# Reading a Minibinder Interface, Mutation by Mutation

Our target is the beta-lactamase hydrolase-like protein phosphatase-like domain-containing protein from unclassified Betaproteobacteria.

Target sequence: MQQLLFTGLFMNHTPHWITDEIAISGQISVENLHDIKKMGFKSIICNRPDFESDKKQPTKISIENEAKNLGISFEFLPVSSNYQSEEEASKMATHLDKLPKPILAYCRTGGRCSSLIGLSVQLGFYKF

Starting binder sequence: QDEDEDSLSLSISFRFDEEEGTLLRTLTVTARRGRVVITKRFTESDEEEFMELMVEVLRLKARQ

A model of the two together, with the target as the first chain:
Amino acid sequence: MQQLLFTGLFMNHTPHWITDEIAISGQISVENLHDIKKMGFKSIICNRPDFESDKKQPTKISIENEAKNLGISFEFLPVSSNYQSEEEASKMATHLDKLPKPILAYCRTGGRCSSLIGLSVQLGFYKF
Amino acid sequence: QDEDEDSLSLSISFRFDEEEGTLLRTLTVTARRGRVVITKRFTESDEEEFMELMVEVLRLKARQ
């Protein structure tokens, strides 16, 4: 339901903090980036492939460009909604370790982000 | 967080249910406190509900 996306504060960009350095969310928009900066995020990880949804899905490049304009680091690590692999979890762990913190990871709903973080911890690739 | 022999471990698996046409996600959580071991399994088809479960488990894991 898209009603909440029309209110100016998109409910899906409200972060779910796992630690004081790592949060996840659903899809963000270019318009959200100013608020994301104000919340103190230094980095964004996008786990969502382009063109998954109808034409309302922002491209990763549009989000990346505005993040760069605001001085926010950006990494693109797209994964399928149906499966997240050990290799993808390893790459996620590297980003979580190396990127300036706090980090916001996003996908469509936050689900893939949470699974990647969970797998990285399960497999011993990342410790909080 | 101090690692004083208590532990929380998690395991994630995915299964597509052909009859319902849905993806099922299973989170298995094993908590150890001293000699007590508890394992719980959570299976969820709704992606947002699974994410919320995962966030809570990860928050608990982060506090260890």

Every structure and every verdict on binding here is computed; none comes from an experiment.

## Strand 1 and its surroundings

The first mutant carries I12S, in strand 1 of the binder. It is expected to be a weaker binder. In the reference, Ile12 packs against the target's Ser115, Gly118 and Leu119, and its backbone hydrogen-bonds to Gln122. Ser12 makes only slight contact with Ser115 and Gln122. The likely reason is size and polarity: serine is too small and too polar to replace isoleucine's greasy surface. The reference stays as it was.

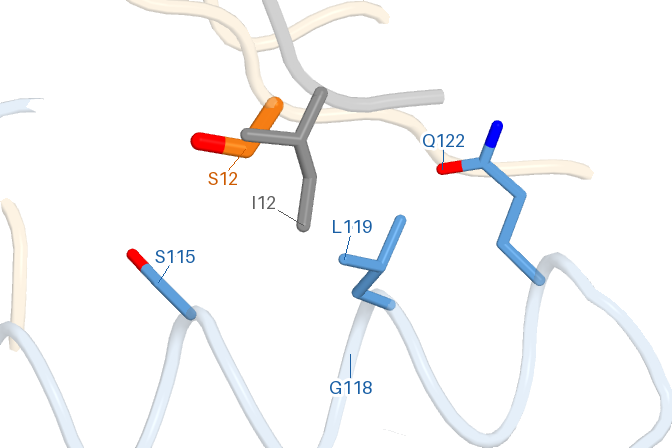
Close-up of I12S, with the old side chain gray, the new one orange, and the target's Ser115, Gly118, Leu119 and Gln122 blue. Here and below, any dashes link polar atoms that lie close in one sampled model; the text counts only contacts that most of the models share.

The next mutant combines R25Q in strand 2 with E47L and L58F in helix 2. Together they are predicted to destabilize the complex badly. In the reference, the side chain of Arg25 hydrogen-bonds to the backbone of the target's Ser81. Glu47 forms a salt bridge with Arg108 and a hydrogen bond with Thr109, while Leu58 packs on Ile18, Ile117, Gly118 and Phe128. The mutant's pose is too uncertain to read new contacts. Leucine's lack of charge at 47 may contribute, but the three changes cannot be separated. The reference is unchanged.

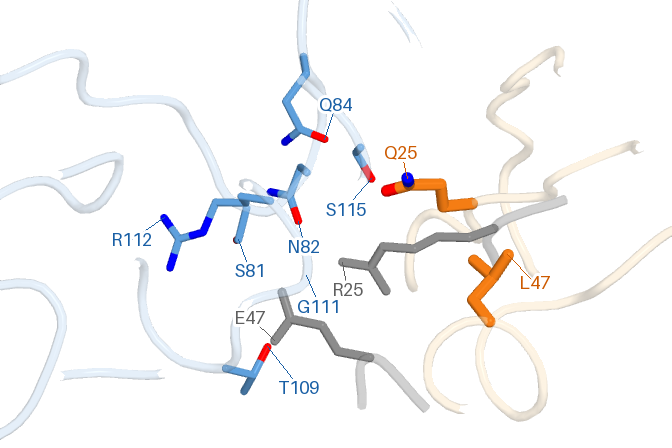
Close-up of R25Q and E47L, laid onto the earlier design's pose, with the target's Ser81, Asn82, Gln84, Thr109, Gly111, Arg112 and Ser115.

Now four mutations at once: L10N, I12R and F14Q in strand 1, and F50Q in helix 2. The set is predicted to be very harmful. Before the change, Leu10 packs on the target's Gly118, Phe14 packs on Tyr83, and Ile12 holds the contacts we have already met. Phe50 only grazes Ser115. The model gives no trustworthy placement afterwards. All four replacements are polar or charged, which probably suits this greasy strand poorly, though no single one can be blamed. We keep the same reference.

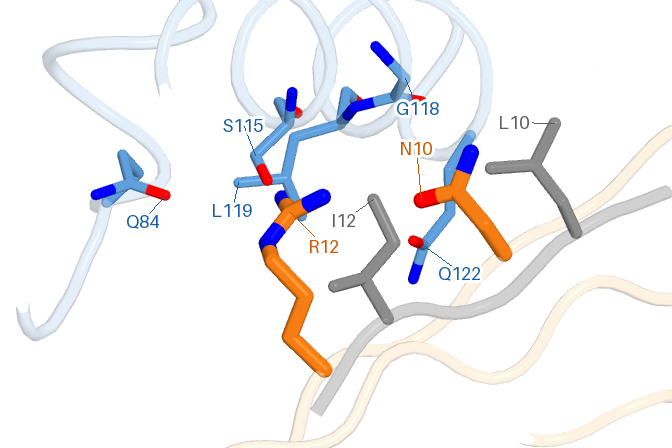
Close-up of L10N and I12R, laid onto the earlier design's pose, with the target's Gln84, Ser115, Gly118, Leu119 and Gln122.

## Helix 2: positions 47 and 58

L58W stands alone in the next mutant. It is expected to be a much weaker binder. Leu58 sits among the target's Ile18, Ile117, Gly118 and Phe128; with tryptophan there, the modelled complex is no longer well defined. Tryptophan is greasy too, so its much greater bulk is the likelier problem. Leucine stays in the reference.

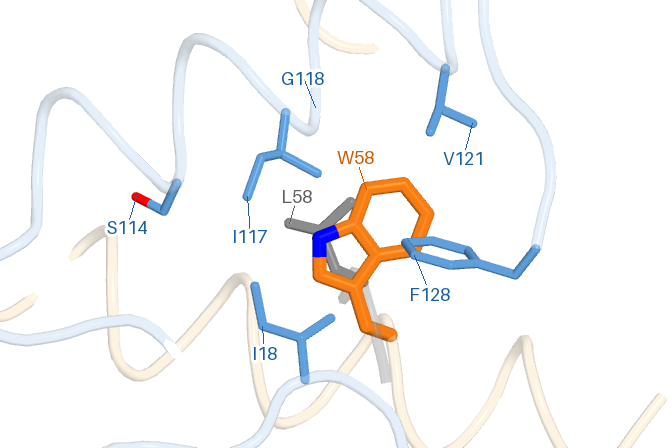
Close-up of L58W, with the target's Ile18, Ser114, Ile117, Gly118, Val121 and Phe128.

The next single mutation is E47D, which shortens an acidic side chain by one carbon. It is predicted to be helpful, and it becomes the new reference. Its own contacts do not explain why: Asp47 has no lasting contact in this model, so the salt bridge with the target's Arg108 and the bond to Thr109 are gone. Elsewhere, the binder's Glu44 gains a hydrogen bond to Ser81, and Phe50 now packs on Gly111 and Ser115, while Leu23 loses Asn82. Perhaps the shorter acid lets these neighbors settle better.

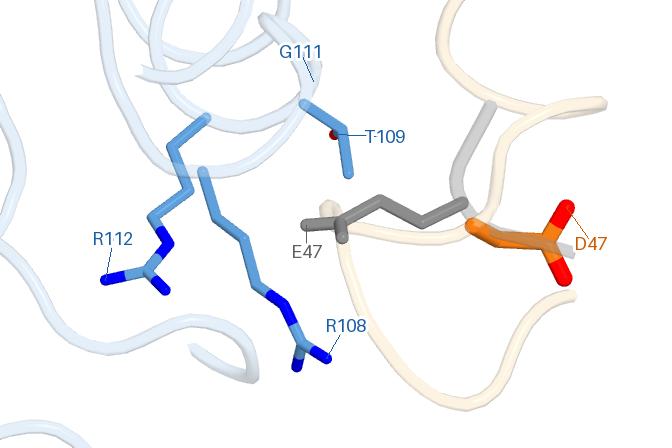
Close-up of E47D, with the target's Arg108, Thr109, Gly111 and Arg112.

Back to position 58, this time with L58Q alone. This mutation is predicted to be very harmful. In the current reference, Leu58 packs on the target's Ile18, Ser114, Ile117 and Phe128. The model cannot settle on a pose with glutamine. A polar side chain probably pays a price for being buried among these mostly greasy neighbors. The reference does not move.

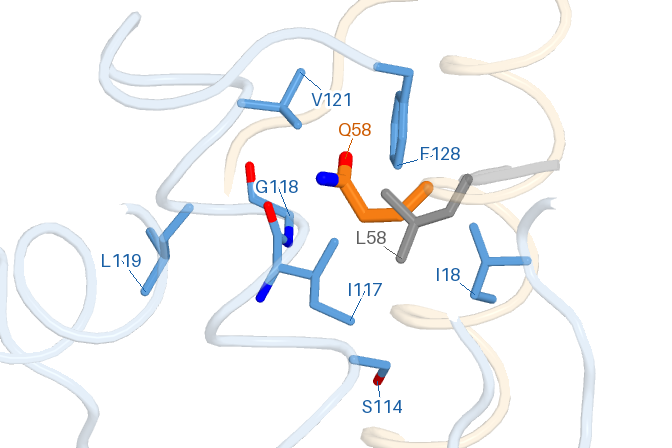
Close-up of L58Q, laid onto the earlier design's pose, with the target's Ile18, Ser114, Ile117, Gly118, Leu119, Val121 and Phe128.

## Strand 1, the loop and helix 2 together

This mutant joins I12N in strand 1, S45H in the loop before helix 2, and L58R in the helix. It is expected to be a much weaker binder. Ser45 has been hydrogen-bonding to the target's Ser81, through both backbone and side chain, and to Gln84, while packing on Arg112. The new arrangement cannot be read with confidence. Arginine's charge is a plausible burden at greasy position 58, but the other two mutations may also matter. The reference holds.

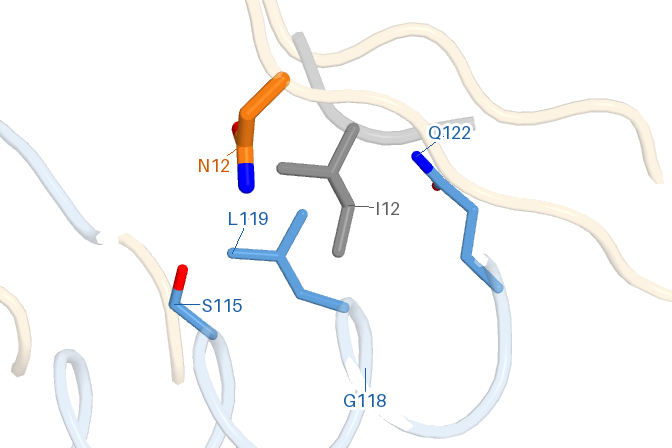
Close-up of I12N, laid onto the earlier design's pose, with the target's Ser115, Gly118, Leu119 and Gln122.

Next come I12L, R25M, S45D and L58W. The combination is predicted to destabilize the complex strongly. Arg25 now makes only light contact with the target's Asn82 and Tyr83, so there is little to lose there, whereas Ile12, Ser45 and Leu58 are all well engaged. Again, the modelled pose is unreliable. L58W was predicted to be very harmful alone in the earlier reference, so its bulk is a reasonable suspect, not a proven culprit. The reference stays.

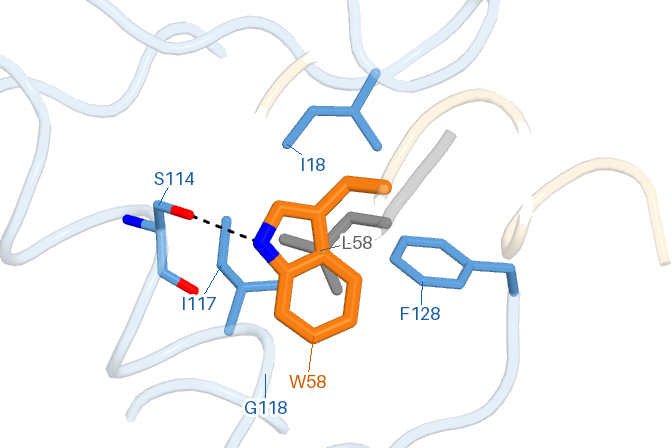
Close-up of L58W, with the target's Ile18, Ser114, Ile117, Gly118 and Phe128.

The next mutant has L10F and S11R in strand 1 and L23P in strand 2. It is expected to be a stronger binder, and all three mutations enter the reference. Leu10 packs only on the target's Gly118; Phe10 also covers Val121 and Gln122. Arg11, like Ser11, merely brushes Gln122, while Pro23 packs on Asn82, where Leu23 had no steady contact. Phe14 gains Leu119 and Leu58 gains Gly118, although Phe50 loses Gly111 and Lys61 loses Phe128. The broader ring at position 10 may help, but the three mutations remain untested apart.

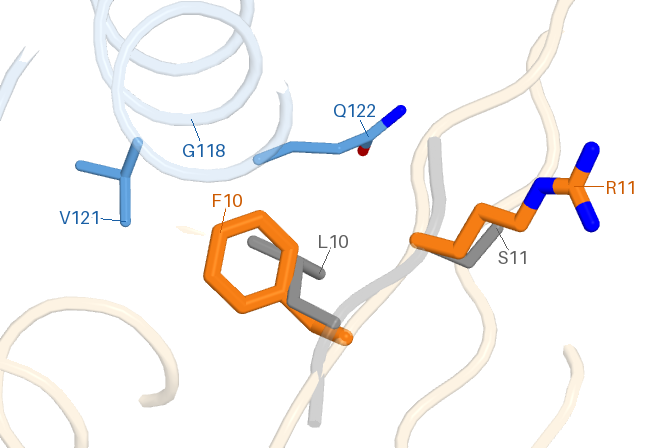
Close-up of L10F and S11R, with the target's Gly118, Val121 and Gln122.

## Along helix 2: positions 47, 54, 58 and 59

Here the mutations are D47G, L58F and R59Y. The trio is predicted to be very harmful. Asp47 now hydrogen-bonds to the target's Thr109, and the side chain of Arg59 hydrogen-bonds to the backbone of Trp17 while packing on Ile18. The mutant has no dependable pose to compare. Glycine has no side chain with which to replace aspartate's bond, which may be part of the trouble. The reference remains in place.

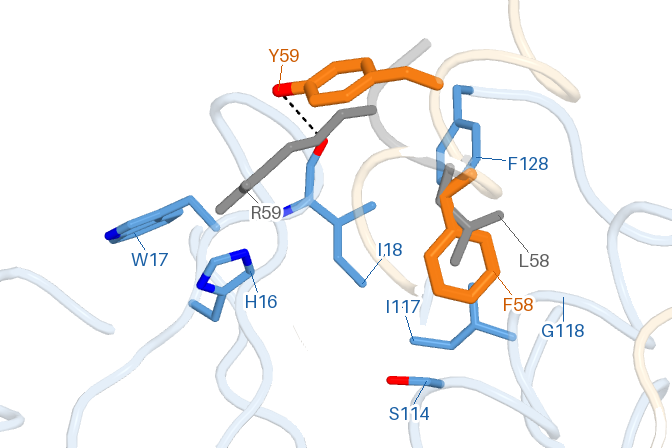
Close-up of L58F and R59Y, with the target's His16, Trp17, Ile18, Ser114, Ile117, Gly118 and Phe128.

M54V comes alone. It is expected to be a weaker binder. Both Met54 and Val54 pack on the target's Ser114. The binder's Arg25 and Ser45 even gain hydrogen bonds, to Asn82 and to Ser81 and Gln84 respectively, while Asp47 loses Thr109. The contacts therefore give no clear explanation; valine's shorter side chain may simply fill the space less well. Methionine stays.

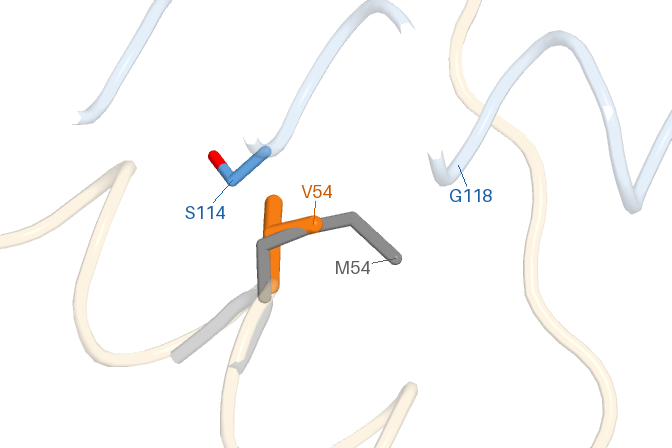
Close-up of M54V, with the target's Ser114 and Gly118.

## The strands again, and Arg59

I12F, P23D and R25H arrive together. They are predicted to destabilize the complex. Phe12 keeps all of Ile12's contacts, including the backbone hydrogen bond to the target's Gln122. Asp23, however, loses Asn82, which His25 now touches instead. Ser45 gains hydrogen bonds to Ser81 and Gln84, while Asp47 loses Thr109 and Leu58 loses Gly118. Proline's lost packing may count, but the evidence is mixed and the mutations are not separated. The reference is kept.

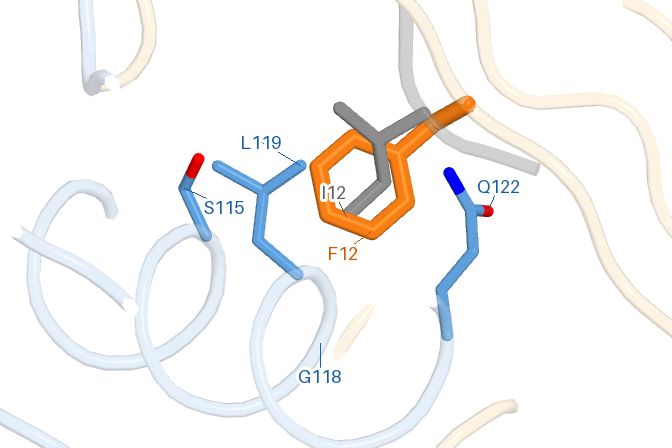
Close-up of I12F, with the target's Ser115, Gly118, Leu119 and Gln122.

R59F is a single mutation in helix 2. It is predicted to be very harmful. Arg59 has a side-chain hydrogen bond to the backbone of the target's Trp17 and packs on Ile18; no confident contacts can be assigned to Phe59. A phenylalanine side chain cannot make that hydrogen bond, which is the probable cost. Arginine remains in the reference.

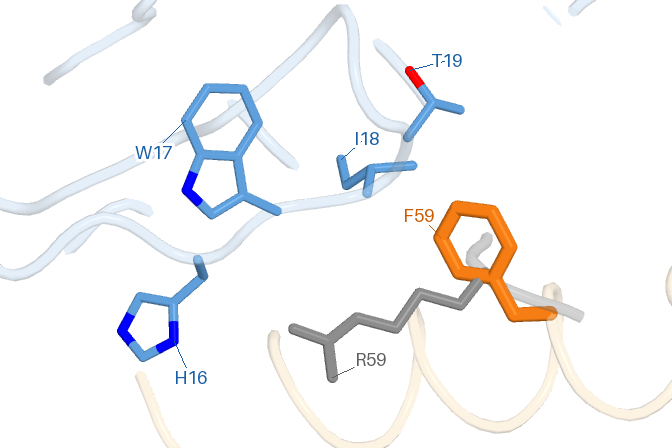
Close-up of R59F, laid onto the earlier design's pose, with the target's His16, Trp17, Ile18 and Thr19.

The next mutant takes S9T, R25K, A31N and K40R. It is predicted to stabilize the complex, and it becomes the new reference. Positions 9, 31 and 40 have no steady target contact before or after. Lys25, like Arg25, lightly touches the target's Gln84, Gly111 and Ser115, but no longer Arg112. Phe50 regains its packing on Gly111. These small shifts do not really explain the gain, and no one mutation can claim it.

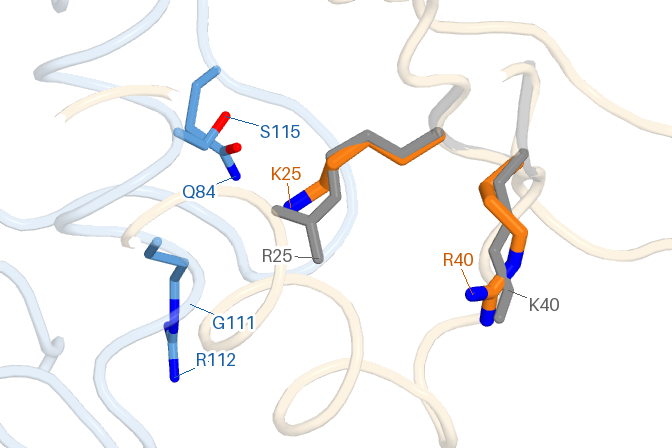
Close-up of R25K and K40R, with the target's Gln84, Gly111, Arg112 and Ser115.

## Across the whole interface

Now F10L, E44S, D47S and R59Q. This mutant is expected to be a weaker binder. Leu10 keeps the target's Gly118 but gives up Val121 and Gln122. Ser44 loses Glu44's hydrogen bond to Ser81, and Ser47 loses Thr109 and Gly111. Gln59 retains both the bond to Trp17's backbone and the packing on Ile18. New hydrogen bonds from Lys25 and Ser45 evidently do not compensate in the prediction. Losing two acids and an aromatic ring may explain it, in unknown shares. The reference stands.

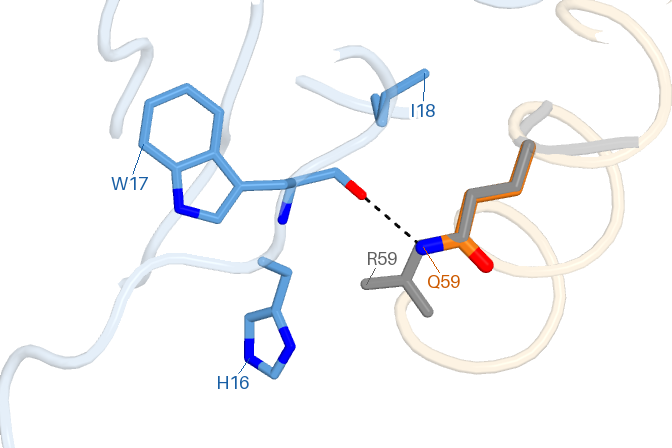
Close-up of R59Q, with the target's His16, Trp17 and Ile18.

Another group of four follows: I12V, F14L and F50V, with A62R near the end of helix 2. It is expected to be a much weaker binder. Val12 keeps its backbone bond to the target's Gln122 but loses its packing. Leu14 gives up Tyr83, Gln84 and Leu119 for a light touch on Ser115, and Val50 loses Gly111 and Ser115. Arg62 adds Thr19 to Phe128, and the binder's Asp46 gains a salt bridge with Arg108. Smaller greasy side chains probably leave too much uncovered, though the shares are unknown. The reference does not change.

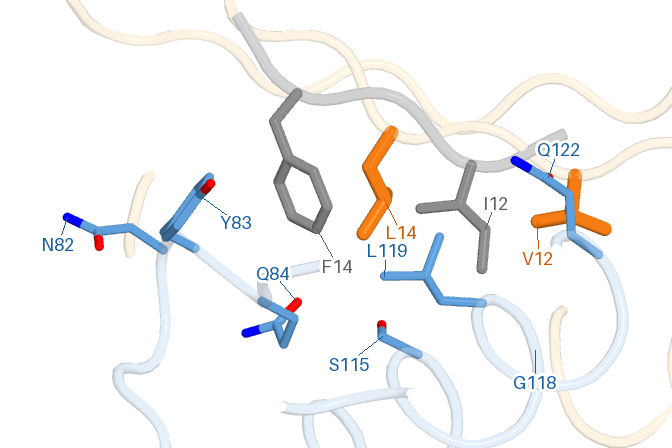
Close-up of I12V and F14L, with the target's Asn82, Tyr83, Gln84, Ser115, Gly118, Leu119 and Gln122.

The next mutant carries D4E, V37L and E52R. It is predicted to be harmless, neither better nor worse to any meaningful degree. Positions 4 and 37 lack steady target contact in both versions; Arg52 just reaches the target's His16, and Lys61 regains Phe128. Mutations at the margins probably have little to disturb. The reference is retained.

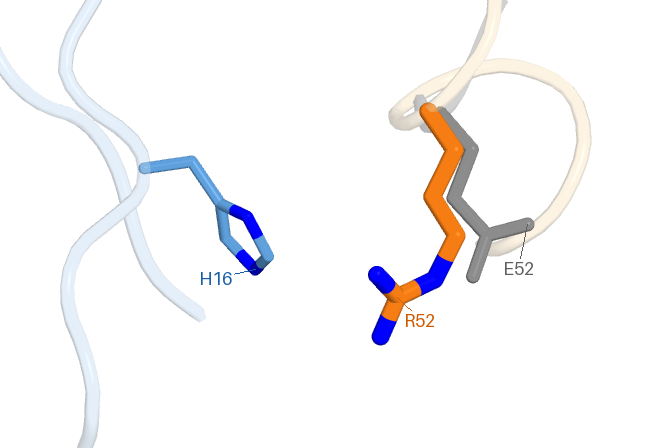
Close-up of E52R, with the target's His16.

## The best design and what this target wants

The overall best design is the reference formed by S9T, R25K, A31N and K40R on top of E47D, L10F, S11R and L23P. It is predicted to be a much stronger binder than the start.

Best binder sequence: QDEDEDSLTFRISFRFDEEEGTPLKTLTVTNRRGRVVITRRFTESDDEEFMELMVEVLRLKARQ

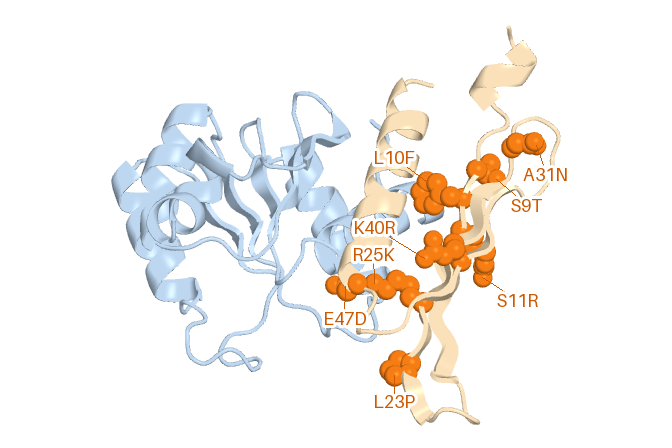
The whole final complex, target pale blue and binder pale orange, with the side chains that differ from the start as orange spheres.

The predictions favor a greasy strand 1 alongside a firmly seated helix 2. Position 58 wants leucine: tryptophan and glutamine each fail alone, and phenylalanine and arginine appear only in failing groups. Position 59 favors arginine, bonded to the backbone of the target's Trp17. Phenylalanine fails there alone; glutamine keeps the bond, but its group still weakens predicted binding.

At position 12, isoleucine is favored over serine; its other replacements were tested only in company. Phenylalanine looks promising at 10 and worth keeping at 14 and 50, with the same caution. Methionine is preferred to valine at 54. At 47, aspartate beats glutamate, while uncharged replacements appear only in losing groups.

Proline at 23 and lysine at 25 came with helpful sets, so their own value is unproven. What to avoid is clearest at 58: extra bulk or polarity. Positions with little target contact, such as 4, 37 and 52, look more forgiving.